Shaping a minibinder against the chaperone HybE

A glutamate stood out on one helix of the target, a negative charge set beside a stretch of valine and leucine side chains. That mix of charge and grease was the surface facing our binder, a small protein of 63 residues folded into three helices. The target was HybE, a [NiFe]-hydrogenase assembly chaperone from an unclassified Thioalkalivibrio. All the structures and binding outcomes here were predicted by computer, and none was measured.

Target sequence: MEPPAVHVRRRLETSFQLVQKQRMRAMALCNPVLDVEALGFGELPDRTGRLGVLITPWSMNLIHLPVGAALSEGHVGSRTLPVGEVDFVGAAEVGFGAFESCSLFSPVLQFPDQLTARAVANETLGLLLGETTESGDADWSRLPMKEGRAIRASGGPVDIAVDRRRFLRGAWRDGKR

Starting binder: DKRRERQEKLQIKILLRLVRKAEKDGGKEGSERLKKFVVEQLKNYVHNSSAVQKILEKFLERL

Backbone model:
């Protein structure tokens, strides 16, 4: 019998491999060194759902599968994770079903290989699940942070709703929604 | 707004964790590529925090 996390990852990968074949028209917009791969999807500590990362040639997204109803497609809401509050957008994909997503990296053209993408995904999951790796005298996560000024030059934060649309439907339908 | 601030803080926390991962892995081949990725990503956030700039400078000295 297949473990639930493995089943979820396999279903998600199959669905997005089909998206790649059917909707991603030009490989030049995708990072050719990346493959569709799902990581994680174990049960959250509070058992409210499952959390994982989906790597694709065009995006890396955090995926949340709540036990209850997912956010309606296109709607933004927050979920309390061990790391703190994280904003998600409701989404759905034919062949998989409803889920919630949060863009981690888009575009993903700077990833040099799948191994690096996996490392980033795994460390991201560790952080979000509250798994400490810090010991010793240099805890980078505890350095002072200045309040709130966004960097806009390049690679800055991405609108979650716009990234969900790019993630699910490609660029052919840049929506105003 | 507050959602964008939360996303930025999350991204910075992820990058700081990756710095430590890259330092721990040392000279493994994957570690060097991870270091390069992290350096390029950190450049996007140097305006947000003098701590990020100091981390980037220290990280570059070890490359």
């Amino acid at each position: 019998m297949e473990p639930p996390a493995v089943h979820v990852r396999r279903r998600l990968e199959t669905s997005f491999q089909l998206v790649q074949k059917q909707r991603m028209r030009a490989m030049a917009l995708c990072n050719p060194v990346l493959d569709v791969e799902a990581l994680g999807f174990g049960e959250l500590p509070d058992r409210t759902g499952r959390l994982g990362v989906l790597i694709t040639p065009w995006s890396m997204n955090l995926i949340h599968l709540p036990v209850g109803a997912a956010l309606s497609e296109g709607h933004v809401g927050s979920r309390t994770l061990p790391v703190g509050e994280v904003d998600f957008v409701g989404a759905a994909e034919v062949g998989f079903g409803a889920f919630e997503s949060c863009s981690l990296f888009s575009p993903v053209l700077q990833f040099p290989d799948q191994l690096t993408a996996r490392a980033v995904a795994n460390e991201t999951l560790g952080l979000l699940l509250g798994e400490t790796t810090e010991s010793g005298d240099a805890d980078w996560s505890r350095l002072p942070m200045k309040e709130g000024r966004a960097i806009r030059a390049s690679g800055g934060p991405v609108d979650i709703a716009v990234d969900r649309r790019r993630f699910l439907r490609g660029a052919w339908r840049d929506g105003k929604r | 707004d507050k959602r964008r601030e939360r996303q930025e803080k999350l991204q910075i926390k992820i990058l700081l964790r990756l710095v430590r991962k890259a330092e721990k892995d040392g000279g493994k081949e994957g570690s060097e590529r991870l270091k390069k990725f992290v350096v390029e990503q950190l450049k996007n956030y140097v305006h947000n925090s003098s701590a990020v700039q100091k981390i980037l400078e220290k990280f570059l000295e070890r490359l």

The glutamate was the target's Glu123. In the starting model, the binder's first helix met it with Arg17, Leu18 and Lys21, and ran on toward the target strands carrying Val86 and Leu104. The second helix lay against the target around Phe105 and Gln110, while the third approached its Trp140 and Leu143. A script chose the edits, all of them in the binder, and each mutant was built on the running best and compared with it.

1. We began with Arg17Phe/Arg20Met. The binder's Arg17 formed a salt bridge with the target's Glu123, hydrogen-bonded to the backbone of Glu123 and Glu131, and lay along Gly126 and Leu127. Arg20 rested against the target's Glu134. The mutant ranked far lower and was dropped. It adopted a different pose, with Phe17 against the target's Glu123, Leu127, Ala138 and Leu143, and Met20 against Leu143 and Pro144. A phenyl ring offers neither a charge nor a hydrogen-bond donor, so the loss of Arg17's polar anchoring was a likely cause, although the two edits were not separated.

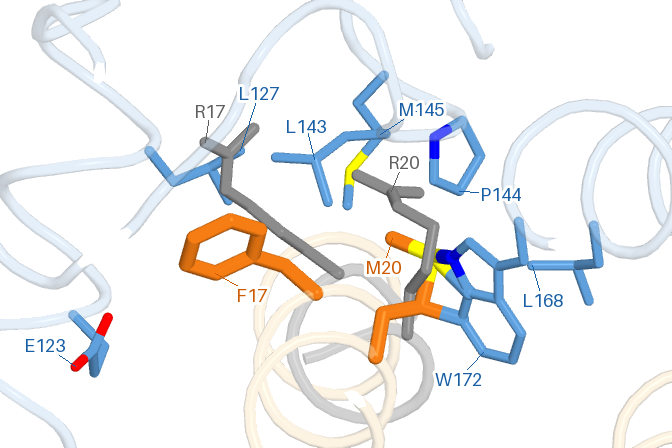
Arg17Phe/Arg20Met near the target's Glu123, Leu127, Leu143 and Pro144, with the old binder laid onto the new pose and, as in all close-ups, old side chains gray, new ones orange and target residues blue. Dashes in these pictures mark polar contacts in a single prediction; a bond that most other predictions lack is treated as absent in the text.

2. Next came Ile14Val/Leu16Tyr, also on the first helix. Ile14 sat against the target's Thr124 and Leu127, and Leu16 against its Trp140. This pair was expected to reduce affinity, so the starting design stayed. Val14 reached only Thr124, while Tyr16 kept Trp140 and added a hydrogen bond to the target's Asp139. The pose shifted, and the binder's Ser49 lost its hydrogen bond to the target backbone at Pro144. Valine is one carbon shorter than isoleucine and may have filled the site less well, though the bulkier tyrosine could share the blame.

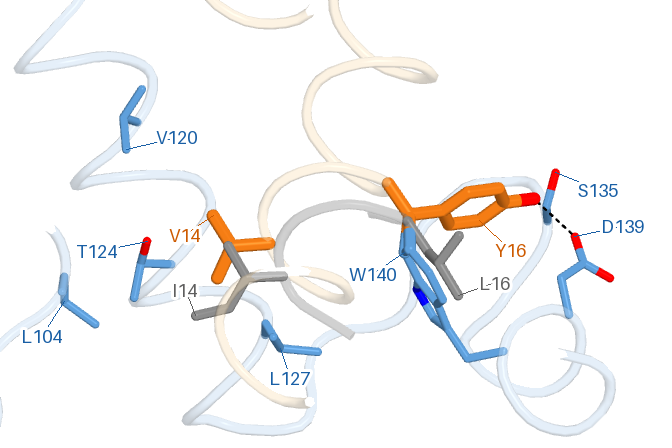
Ile14Val/Leu16Tyr with the target's Thr124, Leu127, Asp139 and Trp140.

3. Leu18Arg changed a single residue, a leucine nestled against the target's Val120 and Glu123. It ranked far lower than the running best and was discarded. The model could not place this binder with confidence, so there were no new contacts to read. An arginine beside a glutamate can look attractive on paper, but this position also faced a valine. The long, charged side chain probably could not be accommodated where a compact hydrophobic one had fitted.

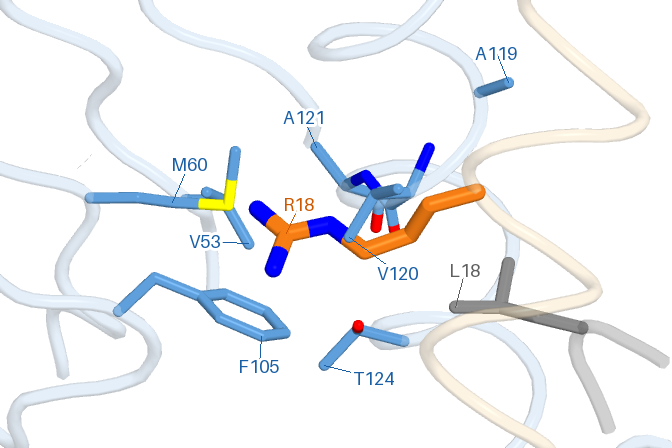
Leu18Arg laid onto the earlier design's pose, near the target's Phe105, Ala119, Val120 and Thr124.

4. In Leu10Ala/Leu34Asp, the first leucine had leaned on the target's Val86, and the second, on the binder's second helix, had only grazed Thr116 and Val120. The prediction was a large reduction in affinity, and neither edit was kept. Ala10 made no lasting contact, and Asp34 merely brushed the target's Thr116 and Ala119. In the shifted pose, the binder's Arg3 left Val76 and Asp87, and its Ile14 left Leu127. Aspartate is poor at forming helices and costly to bury, so it may have unsettled the binder's own packing, but the smaller side chain at position 10 might also have contributed.

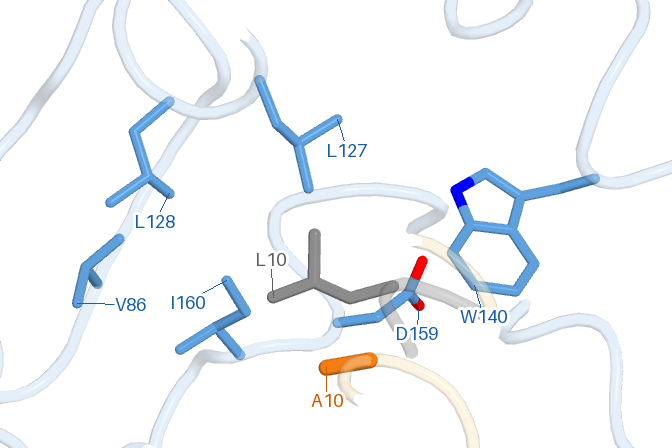
Leu10Ala with the target's Val86, Leu127 and Leu128.

5. Arg33Asn altered a second-helix residue that touched the target's Pro112 and formed a salt bridge with Asp113. This mutant ranked higher and became the running best. Asn33 still met Pro112 and now hydrogen-bonded to Asp113. As the pose adjusted, the binder's Arg20 gained a salt bridge with the target's Asp137 and its Glu23 a hydrogen bond to Trp140, while Ser49 let go of Pro144. A short amide may have suited this loop by satisfying the aspartate without having to immobilize a long, flexible side chain. The benefit could also have come from the resettling elsewhere.

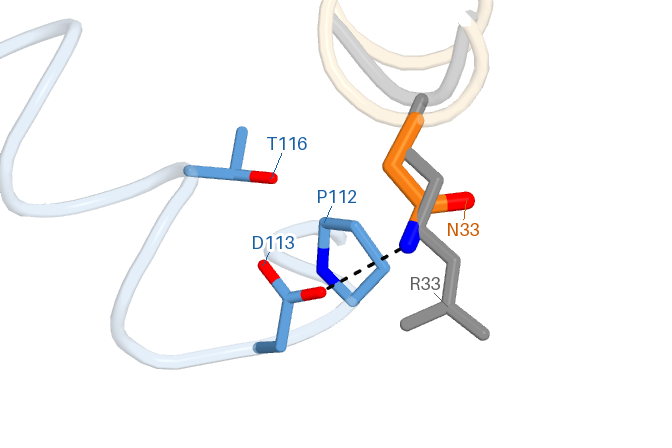
Arg33Asn with the target's Pro112, Asp113 and Thr116.

6. Gln11Met/Arg62Tyr involved the first and third helices. In the running best, Gln11 only skimmed the target's Leu104 and Phe105, while Arg62 paired with Asp139 and touched Trp140. Affinity was expected to stay about the same, and the running best was retained. Met11 settled against Leu104 and Phe105, as suits a flexible hydrophobic side chain, but Tyr62 found no regular partner on the target. A gain in packing may have offset a lost salt bridge, or neither may have mattered much.

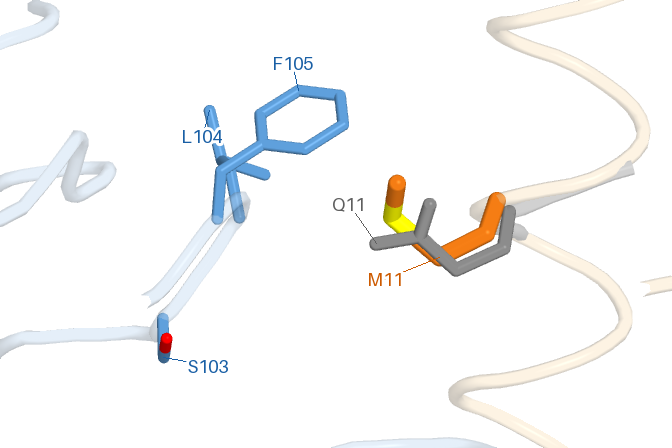
Gln11Met with the target's Ser103, Leu104 and Phe105.

7. Leu63Ile concerned the binder's last residue, which had no persistent contact with the target. The mutant ranked about level and was not adopted. Ile63 stayed clear of the target as well, and exchanging one hydrophobic isomer for another at a chain end presumably left the interface with little to notice.

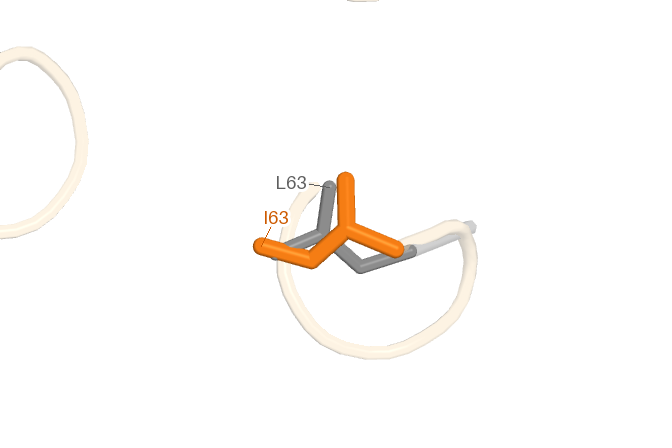
Leu63Ile, with no target residue close enough to be drawn.

8. With Arg20Leu/Lys24Phe we returned to the first helix. Arg20 now lay against the target's Trp140 and formed a salt bridge with Asp137, and Lys24 formed one with Glu134. The mutant ranked lower and was set aside. Leu20 touched the target's Ser135 and Trp140, and Phe24 touched Glu134 and Ser135, but the salt bridges were gone, along with the hydrogen bond from the binder's Glu23 to Trp140. This acidic stretch of the target seemed to prefer positive partners to greasy ones, though the cost could not be divided between the edits.

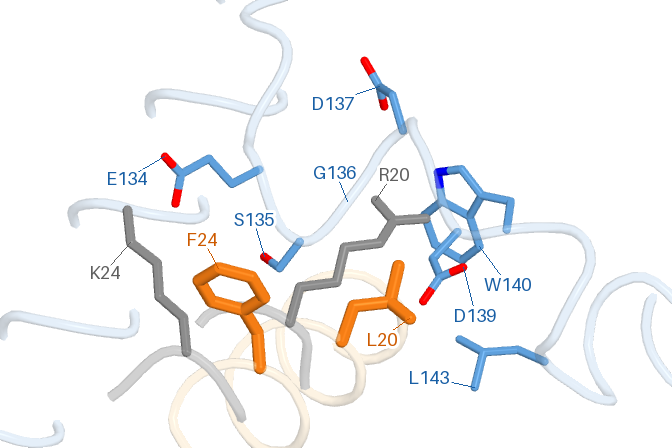
Arg20Leu/Lys24Phe with the target's Glu134, Ser135, Asp137 and Trp140.

9. Asn44Ile replaced a second-helix residue that hydrogen-bonded to the target's Gln110. Predicted affinity was essentially unchanged, leaving the running best in place. Ile44 made only glancing contact with Gln110, and the binder's Ile55 picked up Trp140. The hydrogen bond was perhaps worth little, as often happens at an interface's edge, where water competes for the same groups.

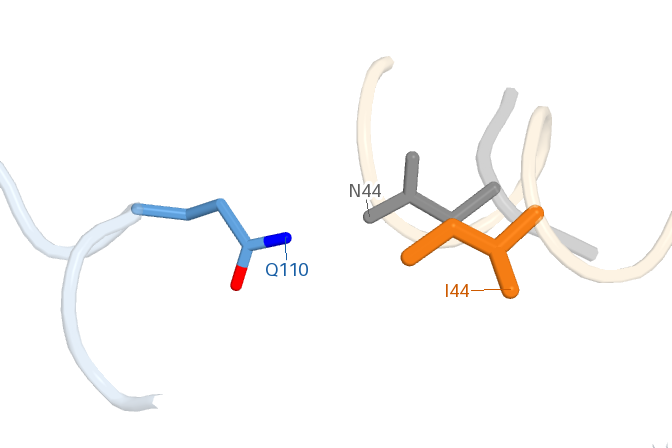
Asn44Ile beside the target's Gln110.

10. Ser31Val/Gln41Glu made two edits in the second helix. Ser31 had no stable contact with the target, whereas Gln41 lay against its Phe105 and hydrogen-bonded to Gln110. The pair was expected to enhance affinity, and both edits joined Asn33 in the new running best. Val31 remained off the target. Glu41 kept Phe105 and the hydrogen bond, and also pressed against Gln110. The pose shifted, with the binder's Leu10 leaving Val86 and Leu128, and its Ile14 leaving Phe105. A carboxylate may have accepted the hydrogen bond more strongly, or valine may have helped within the binder. The contacts alone did not explain the gain, and neither edit was tested by itself.

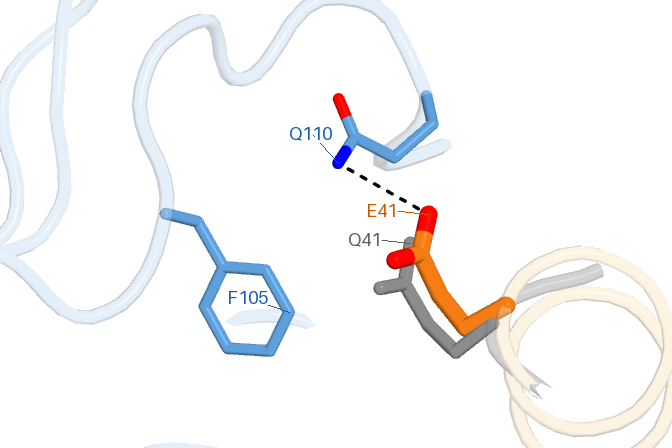
Gln41Glu with the target's Phe105 and Gln110.

11. Lys13Ala shortened a first-helix side chain that rested on the target's Leu127. Its rank hardly differed from that of the running best, which stood. After a shift in pose, Ala13 touched the target's Trp140, and the binder's Lys9 reached Trp140 and hydrogen-bonded to the backbone of Ser141. Those new contacts may have made up for whatever the long lysine had provided.

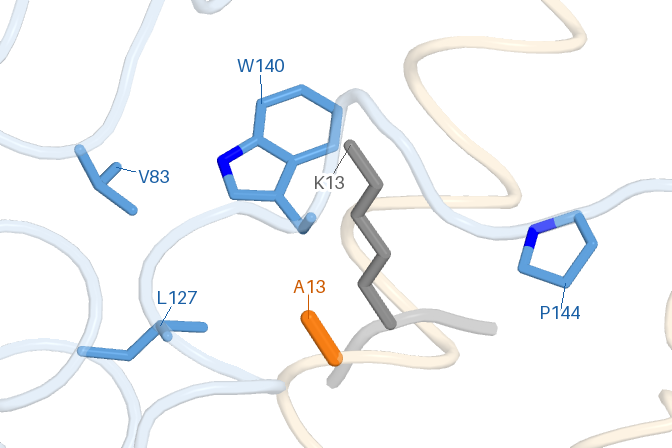
Lys13Ala with the target's Leu127 and Trp140.

12. Then came Arg20Pro/Lys58Arg. By this point Arg20 lay against the target's Ser141, and Lys58, on the third helix, had no sustained contact. This mutant ranked far lower and went no further. Neither new residue engaged the target, and in the shifted pose the binder's Glu41 lost both Phe105 and its hydrogen bond to Gln110. Proline lacks the backbone hydrogen that a helix needs, so distortion of the first helix was a more plausible cause than the mild lysine-to-arginine exchange, although this remained an inference.

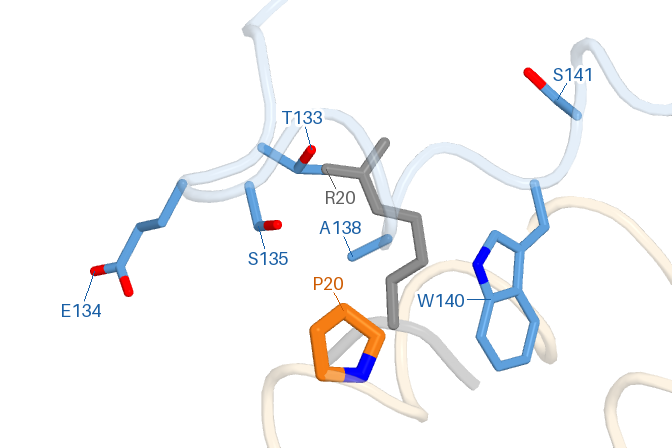
Arg20Pro near the target's Glu134, Ser135, Trp140 and Ser141.

13. Leu18Tyr revisited the leucine that still sat against the target's Val120 and Glu123. It was expected to reduce affinity sharply and was rejected. As with arginine, no reliable binding pose emerged. Both replacements were larger than leucine and carried a polar tip, which suggested a snug hydrophobic site with little room for either feature.

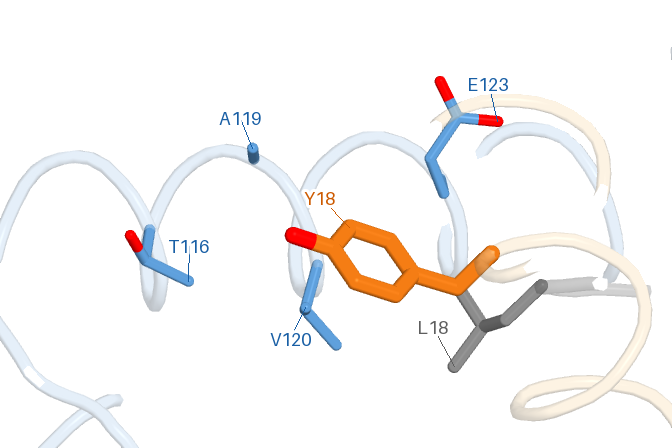
Leu18Tyr with the target's Thr116, Ala119, Val120 and Glu123.

14. In Glu5Trp/Lys21His, Glu5 had made only faint contact with the target's Arg152, while Lys21 had formed a salt bridge with Glu123. The combination ranked lower, and the running best carried on. Trp5 lay against the target's Lys146 and Glu147, and His21 hydrogen-bonded to Glu123 in place of the salt bridge. The pose moved, drawing the binder's Glu41 out of its packing with Phe105 and Gln110. Histidine is mostly uncharged at neutral pH and was probably a weaker partner for the glutamate, but the bulky tryptophan might equally have displaced the binder.

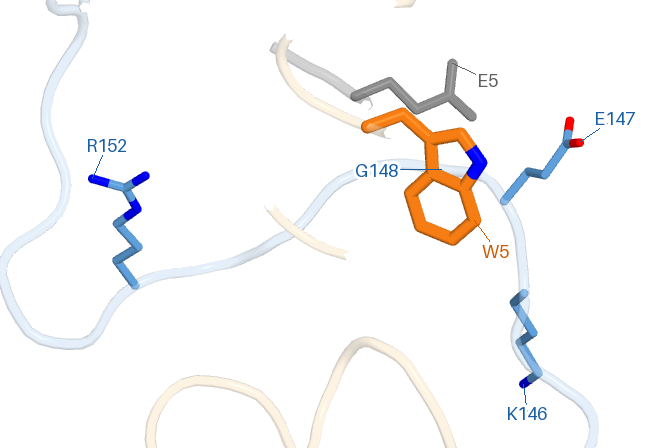
Glu5Trp with the target's Lys146, Glu147, Gly148 and Arg152.

15. Leu63Ile came up again, now on a binder carrying Val31 and Glu41, whose terminal leucine still had no settled contact with the target. Once more the ranking was about the same, and the edit was left out. Ile63 remained unengaged. The pose did shift, loosening the packing of the binder's Glu41 against the target's Gln110, which hinted that this detail could vary without much consequence.

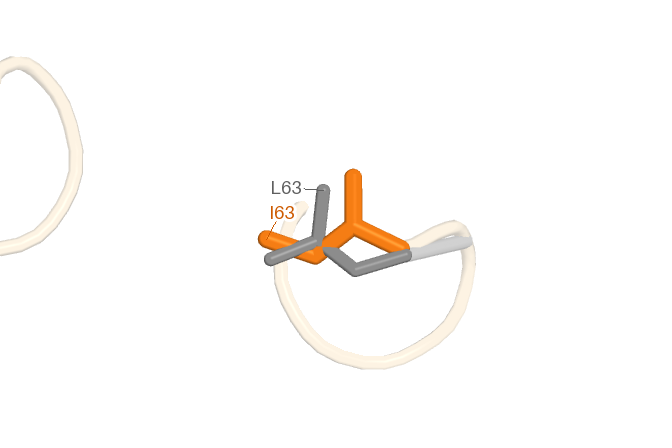
Leu63Ile with the old binder laid onto the new pose and no target residue near enough to be drawn.

16. Ile14Ser/Lys58Ala changed one residue that touched the target's Thr124 and another with no regular target contact. A large drop in affinity was predicted, so both edits were abandoned. The mutant could not be positioned confidently on the target. Serine is small and polar, and probably left a hydrophobic space unfilled. That reading agreed with the milder loss when valine occupied position 14, although each of those mutants carried a second edit.

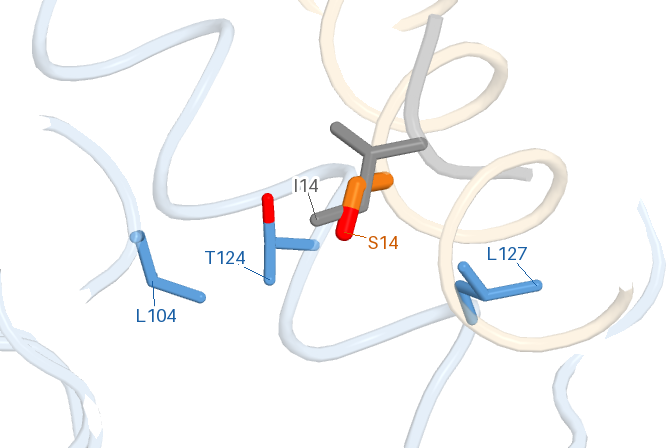
Ile14Ser laid onto the earlier design's pose, near the target's Leu104, Thr124 and Leu127.

17. Glu29Pro/Glu32Asp lay around the start of the second helix. Glu29, in the connecting loop, touched the target's Leu115, and Glu32 made no consistent contact. The mutant ranked roughly even with the running best and did not replace it. Pro29 just brushed Leu115, Asp32 stayed off the target, and a shift brought the binder's Ile55 onto the target's Leu143. A loop can often accept a proline that the middle of a helix cannot, which may explain the contrast with position 20.

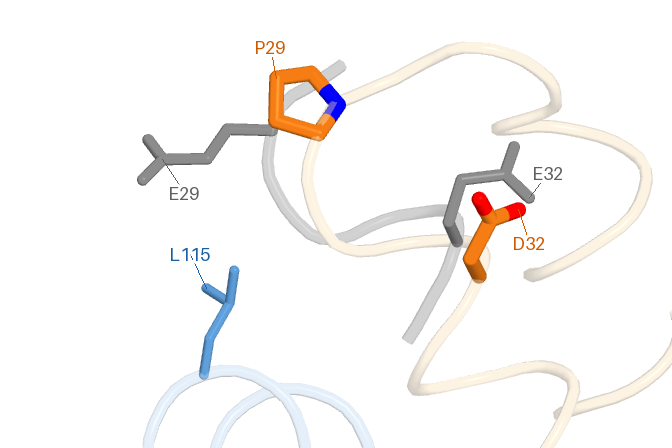
Glu29Pro/Glu32Asp with the target's Leu115.

The best design overall was therefore the tenth mutant, carrying Ser31Val/Arg33Asn/Gln41Glu relative to the start. It ranked far higher than the starting binder, and its interface was predicted with confidence.

Final binder: DKRRERQEKLQIKILLRLVRKAEKDGGKEGVENLKKFVVEELKNYVHNSSAVQKILEKFLERL

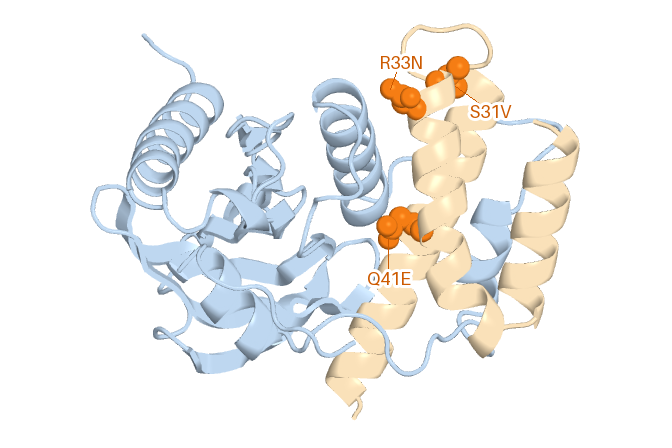
The whole final complex, with the target pale blue, the binder pale orange and the side chains that differ from the start shown as orange spheres.

So what did this target want from a binder? On the first helix, the predictions favored leucine at position 18 against the target's Val120 and a full-sized hydrophobic residue such as isoleucine at position 14 against Thr124. Beside them, they favored positive charges facing Glu123, with Arg17 also bonding to the target backbone and Lys21 adding a salt bridge. The evidence was most direct for position 18, since the others changed only in pairs.

On the second helix, the predictions favored a short polar asparagine at position 33 for the target's Asp113, and glutamate at position 41 for Gln110, the latter tested only together with Val31. The binder's Phe37 covered the target's Phe105, Phe111 and Val120, and its Arg6, Gln7 and Gln11 made polar links to the target's strands. Of these, only Gln11 was edited, and methionine was tolerated there in a paired mutant. Binder positions 13, 29, 32, 44, 62 and 63 also accepted the replacements tried.

The predictions argued against large or charged residues at position 18 and, more tentatively, against shrinking position 14, putting aspartate at position 34 or placing proline inside the first helix. They also disfavored giving up the positive side chains that faced the target's acidic residues, even when the replacements found new surfaces to touch.